Engineer: The binder covers a largely hydrophobic surface of bacteriophage protein gp37, from Eubacteriales, made of a helix and nearby strands and loops.

The target sequence is MLESINIRPYLAQYHDCIEEVTCGGESGEEARICDYAWILNTMMQCVEYNVSFHFKQTGAKFKRGNRIYQIDRKDQLTQAMKAGIDFRAVEK

The starting minibinder is NPFSRRQRIILVMVYDVALYLWSNGASEKTIREIQRIAEEVKKNPNASLEEAAERVEEVAAKEFPPEVVEEVKRIAEKYKRELQ

In silico complex, binder last:
Amino acid sequence: MLESINIRPYLAQYHDCIEEVTCGGESGEEARICDYAWILNTMMQCVEYNVSFHFKQTGAKFKRGNRIYQIDRKDQLTQAMKAGIDFRAVEK
Amino acid sequence: NPFSRRQRIILVMVYDVALYLWSNGASEKTIREIQRIAEEVKKNPNASLEEAAERVEEVAAKEFPPEVVEEVKRIAEKYKRELQ
Repeated sequence: MLESINIRPYLAQYHDCIEEVTCGGESGEEARICDYAWILNTMMQCVEYNVSFHFKQTGAKFKRGNRIYQIDRKDQLTQAMKAGIDFRAVEK
Repeated sequence: NPFSRRQRIILVMVYDVALYLWSNGASEKTIREIQRIAEEVKKNPNASLEEAAERVEEVAAKEFPPEVVEEVKRIAEKYKRELQ
């Protein structure tokens, strides 16, 4: 399972020069589970510092609560786009 | 930071709801309606969490049965506590 990452120290120091944070799950047979809570937590940190956030792909195994979704490789990009959780920084 | 603390909490709530509805198979129309709510919150420093919660619940109710709408309400309650 992918672990939640605290990027606030990097955002606090570098937000003016960071153009975008990109997140996504792993594709392939040994993909670790991508937890929606990790994705949401990272997006929250980006909103806090007004840094663009892009959910690029779900990965092969995507978790929400107690459900794990198996997502075919051909759908991993489009399903992430359909989730609609990208954040675009407001002009500084 | 261009967003008030209230705006940031409301935005995260709206996105949490979007992720939840998407995971339940929400149509693109439903997700676009949720995104529209997020855009309005970004433009309003005095946005109301209660109003935003009602709007996302209404969007969910158009496509989903009561148990899904109840979970959306529970998500919103989480953020209402955080705002206090």

Analyst: Every structure and binding effect here is a computational prediction, with no experimental measurement behind it.

Engineer: Binder Phe3, in the opening loop, rests on target Phe87 and Val90. Does F3Y enhance affinity over the starting design?

Analyst: No, predicted affinity is diminished. The mutant has no reliable pose, so a poorly accommodated hydroxyl is only a guess.

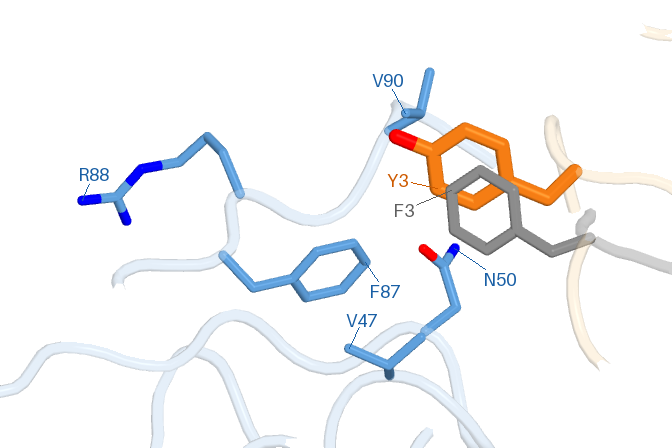
F3Y near target Phe87 and Val90, with the old side chain gray, the new one orange and target residues blue. Throughout, dashed lines are the polar contacts of just the one model drawn; the discussion ignores those that don't recur across predictions.

Engineer: Binder Ser23, in the first helix, touches target Tyr69. Summarise the consequence of S23I.

Analyst: Greatly enhanced predicted binding, so it carries forward. Ile23 packs against target Tyr36, Phe62 and Tyr69, probably filling an aromatic pocket that serine leaves mostly empty.

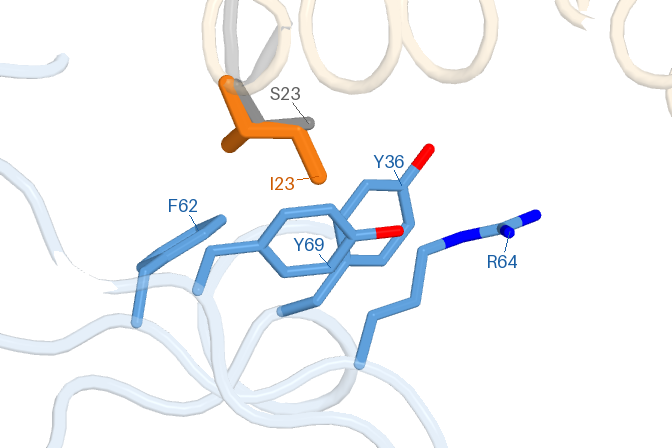
S23I among target Tyr36, Phe62 and Tyr69, with the old binder laid onto the new pose.

Engineer: One turn back, binder Leu19 contacts target Tyr36, Ile39, Phe55 and Ile85. Does L19Q undermine the best design so far?

Analyst: Yes, severely, in the prediction. No dependable pose emerges; burying a polar amide among these hydrophobic residues is probably costly.

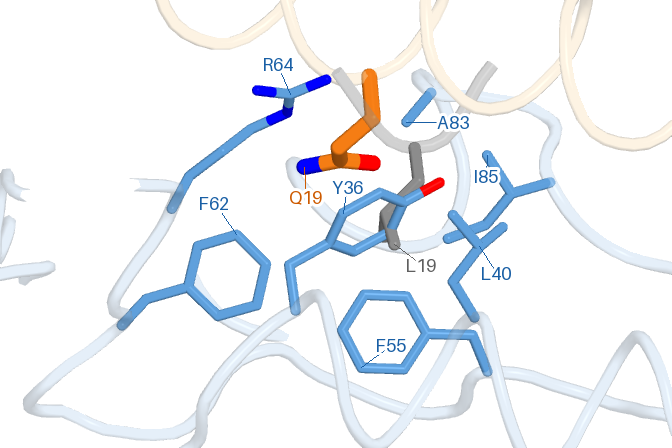
L19Q near target Tyr36, Phe55 and Ile85.

Engineer: Binder Val12, in the same helix, lies against target Met44 and Val47. Does V12R impair binding?

Analyst: No, it improves predicted binding and is kept. Arg12 retains only Met44, while binder Phe3 picks up target Val47 and binder Glu71 meets target Arg64. No salt bridge from Arg12 appears, and the contacts leave the gain largely unexplained.

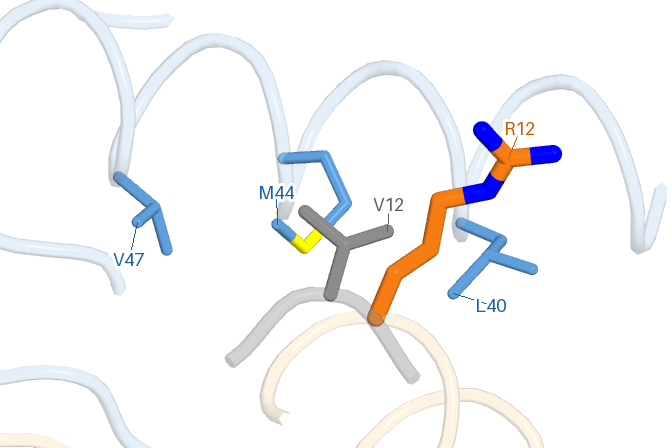
V12R beside target Leu40, Met44 and Val47.

Engineer: Binder Trp22, also in that helix, touches target Phe55, Lys56, Gln57, Phe62, Gln79 and Ile85, with a hydrogen bond to Gln79. Is W22F better, worse or equivalent?

Analyst: Equivalent as modelled, so tryptophan stays. Phe22 loses the hydrogen bond but packs on target Phe55, Phe62, Ile71 and Ile85, suggesting that hydrophobic ring contact can compensate.

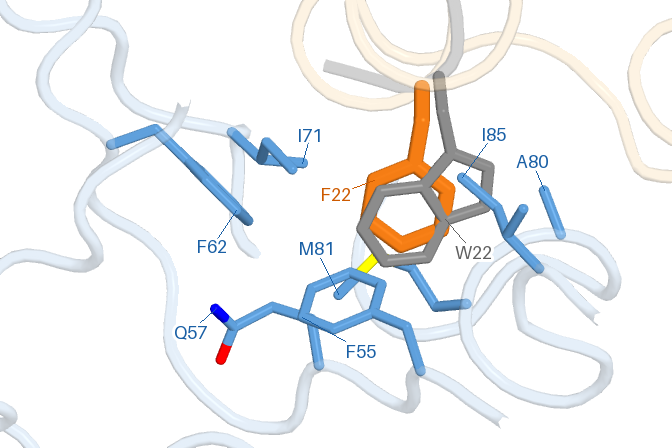
W22F among target Phe55, Phe62, Ile71 and Ile85.

Engineer: Binder Ile31, in the second helix, only grazes target Gly84 and Ile85. Does I31F enhance affinity?

Analyst: No, computed affinity falls. The ring packs on both and on target Met81, but binder Tyr15 loses its hydrogen bond to the target Asp86 backbone. The bulk may push neighbors out of position.

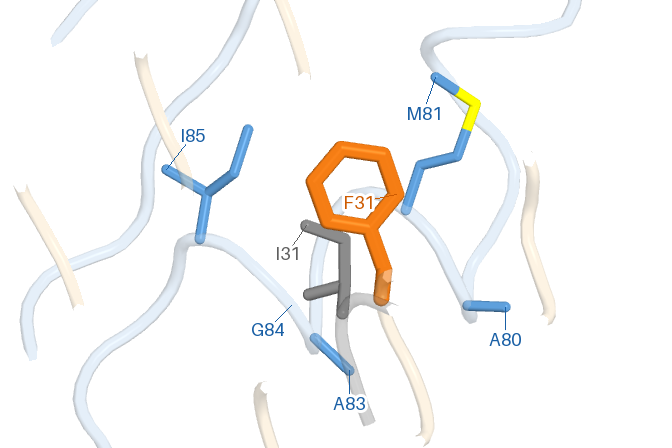
I31F beside target Met81, Gly84 and Ile85.

Engineer: Binder Ile23 sits among target Tyr36, Phe62 and Tyr69. What does I23E do to binding?

Analyst: Predicted binding is sharply reduced, with no trustworthy pose. A carboxylate would presumably shed water here without adequate compensation.

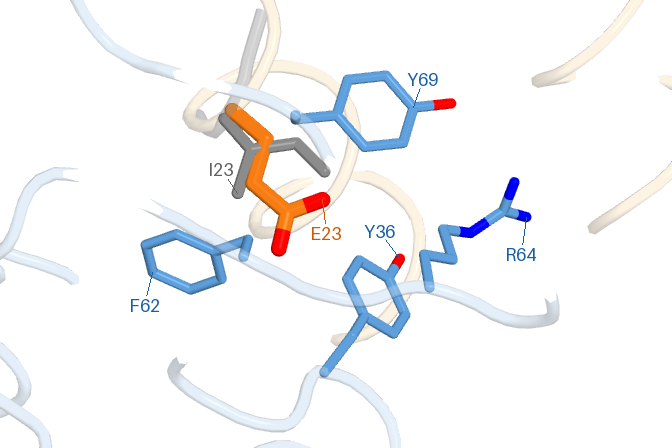
I23E near target Tyr36, Phe62 and Tyr69, with the mutant laid onto the earlier design's pose.

Engineer: Does L19W undermine what binder Leu19 achieves against target Tyr36, Ile39, Phe55 and Ile85?

Analyst: Yes, heavily, according to the model. Trp19 reaches the same residues, but binder Tyr20 and Ile23 lose their packing on target Tyr36, and the Tyr15 hydrogen bond goes. The indole seems too large.

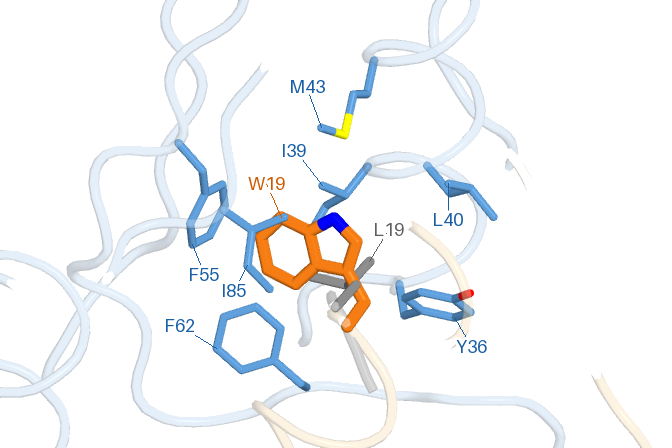
L19W among target Tyr36, Ile39, Phe55 and Ile85.

Engineer: Binder Trp22 spreads across target residues including Phe55, Phe62 and Ile85. Does W22N impair binding?

Analyst: Yes, predicted binding is badly impaired. Asn22 hydrogen-bonds to target Gln79 and touches Lys82 and Ala83, but leaves those hydrophobic partners. Polar contacts apparently cannot replace a ring's packing.

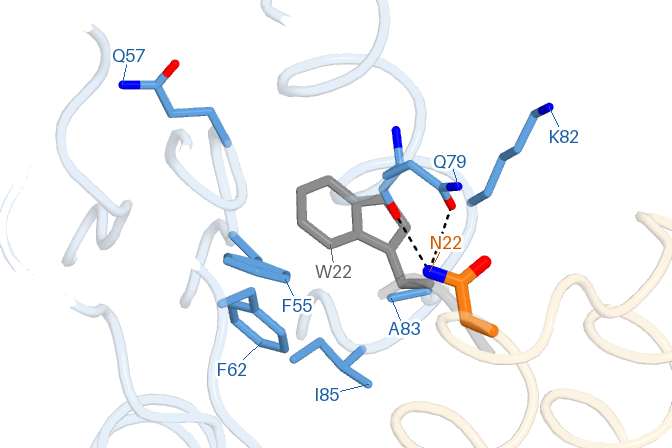
W22N near target Phe55, Gln79, Lys82 and Ala83.

Engineer: Binder Asp16, in the first helix, hydrogen-bonds to target Tyr36 and touches Leu40. How do you rate D16E?

Analyst: A worse binder, by prediction. Glu16 keeps both partners, but backbone hydrogen bonds from binder positions 16 and 20 to Tyr36 disappear, as does Tyr15's bond to target Asp86. The extra methylene may shift the helix.

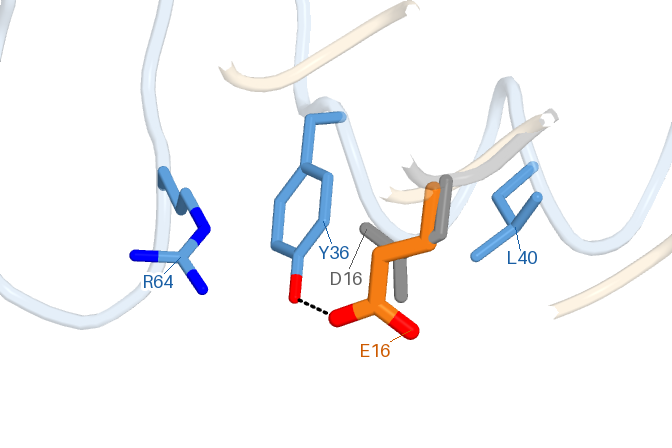
D16E beside target Tyr36, Leu40 and Arg64.

Engineer: Binder Gln35, in the second helix, packs on target Ile85 and hydrogen-bonds to the Asp86 backbone. Does Q35N enhance affinity?

Analyst: Yes, predicted affinity is enhanced, making this the best design so far. Asn35 bonds to the backbones of both target Gly84 and Asp86, and binder Ile31 settles on target Ile85. The shorter amide seems better matched to this loop's edge.

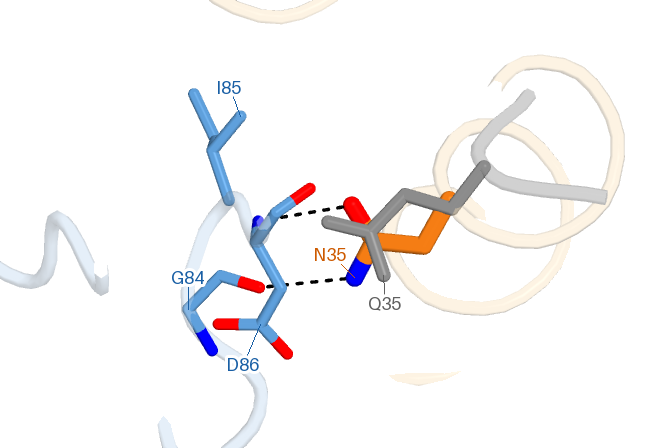
Q35N beside target Gly84, Ile85 and Asp86.

Engineer: Binder Leu19 now contacts target Tyr36, Ile39 and Phe55. Summarise the effect of L19I.

Analyst: Reduced binding is predicted. Ile19 keeps Tyr36 and Ile39 but trades Phe55 for target Leu40 and Met43. With size unchanged, branching nearer the backbone probably fits less well.

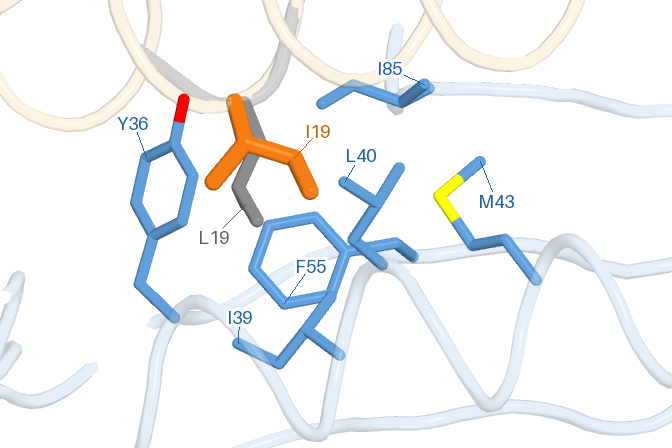
L19I among target Tyr36, Ile39, Leu40, Met43 and Phe55.

Engineer: Does I23T undermine binder Ile23's hold on target Tyr36, Phe62 and Tyr69?

Analyst: Yes, and the predicted loss is large. Thr23 retains only Phe62, and binder Tyr20 loses its hydrogen bond to Tyr36. Threonine branches like isoleucine but is probably too small and polar.

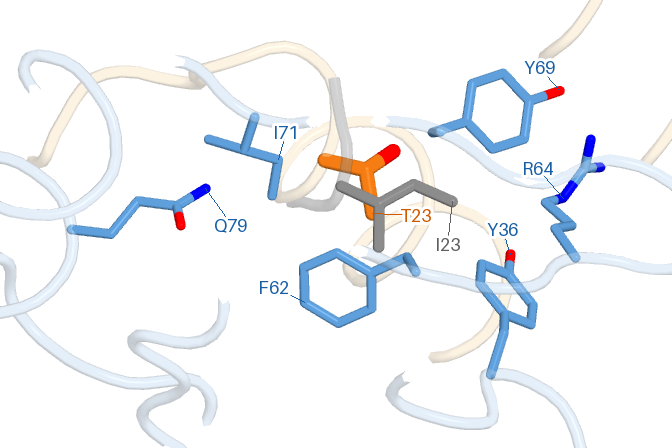
I23T near target Tyr36, Phe62 and Tyr69.

Engineer: Binder Trp22 now touches target Phe55, Lys56, Gln57, Met81, Gly84 and Ile85, bonding to the Gln57 backbone. Does W22Y impair binding?

Analyst: Yes, modelled binding is impaired. Tyr22 keeps that bond but swaps packing on Gln57, Met81 and Gly84 for target Gln79 and Lys82. Since phenylalanine was tolerated, the hydroxyl may steer the ring into a poorer position.

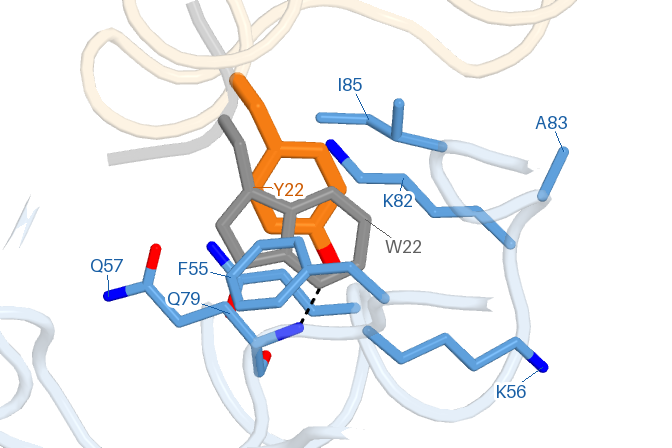
W22Y near target Phe55, Gln57, Gln79 and Lys82.

Engineer: Binder Lys42, in the second helix, lies on target Phe87 and Val90 and hydrogen-bonds to the Arg88 backbone. Evaluate K42W.

Analyst: Equivalent in the prediction, so lysine remains. Trp42 packs on Phe87 and Arg88, and binder Glu39 gains a salt bridge to Arg88, perhaps offsetting the lost hydrogen bond and Val90 contact.

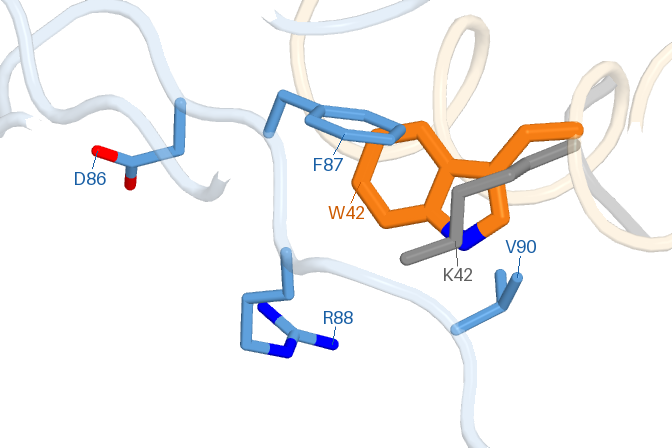
K42W beside target Phe87, Arg88 and Val90.

Engineer: Binder Glu39, a turn earlier, just brushes target Arg88. Does E39D enhance affinity?

Analyst: No, predicted affinity is comparable, and glutamate stays. Asp39 makes no lasting target contact, and there was probably little to lose.

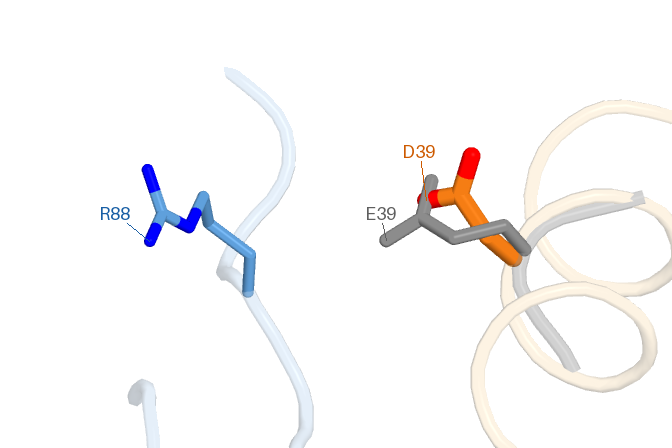
E39D near target Arg88.

Engineer: Binder Ile23 still packs on target Tyr36, Phe62 and Tyr69. What is the consequence of I23F?

Analyst: Reduced binding, as computed. Phe23 keeps Tyr36 and Phe62 and reaches target Ile71, but both it and binder Tyr20 lose target Tyr69. The pocket seems to select for shape as well as hydrophobicity.

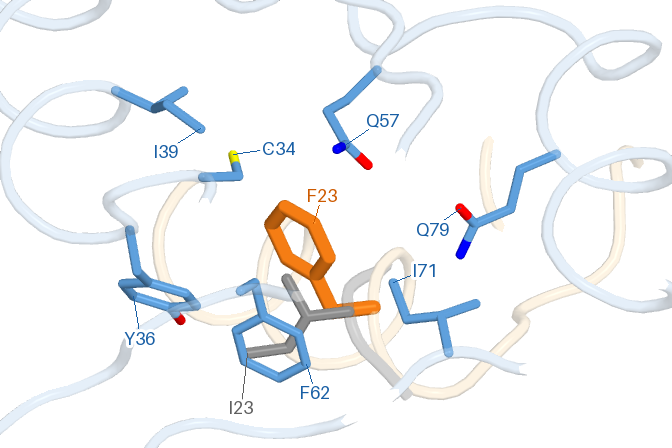
I23F among target Tyr36, Phe62 and Ile71.

Engineer: Binder Ser27, in the loop between the first two helices, hardly meets target Ala80. Does S27R undermine the best design so far?

Analyst: No, it keeps pace in the prediction, and serine stays. Arg27 finds no steady target partner and probably faces solvent.

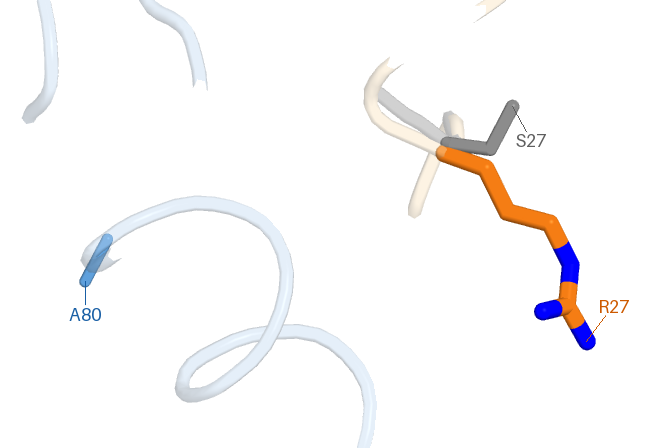
S27R near target Ala80.

Engineer: Which design comes out best overall?

Analyst: The one combining S23I, V12R and Q35N, predicted to bind far better than the start, with a confidently modelled interface.

Its sequence is NPFSRRQRIILRMVYDVALYLWINGASEKTIREINRIAEEVKKNPNASLEEAAERVEEVAAKEFPPEVVEEVKRIAEKYKRELQ

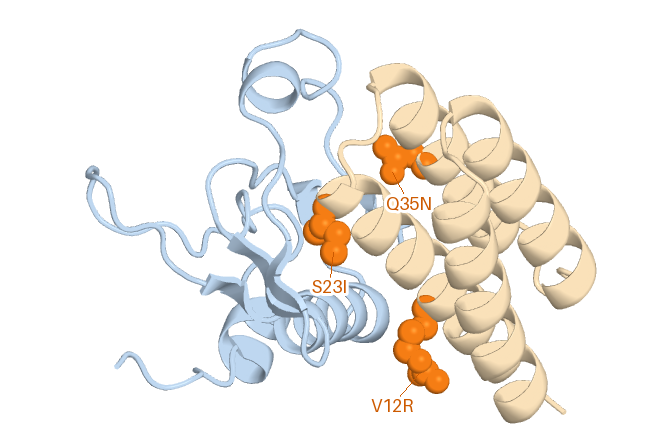
The final complex, with the target pale blue, the binder pale orange and side chains that differ from the start as orange spheres.

Engineer: What does this target want from a binder?

Analyst: The predictions favor a closely fitted hydrophobic core on the binder's first helix: leucine at 19 against target Tyr36, Ile39 and Phe55, tryptophan or phenylalanine at 22 against Phe55 and Ile85, and isoleucine at 23 among Tyr36, Phe62 and Tyr69.

Around that core they favor short hydrogen-bonding side chains, with binder Asp16 meeting target Tyr36 and binder Asn35 meeting the target's Gly84 and Asp86 backbone. Binder Tyr15 also bonds to that backbone, a link several weaker mutants lose. Arginine is preferred to valine at binder position 12, while 27, 39 and 42 tolerate the changes tried.

The predictions argue against small polar or charged replacements in the core, larger rings at binder positions 19, 23 and 31, isoleucine at 19, and tyrosine at 3 or 22.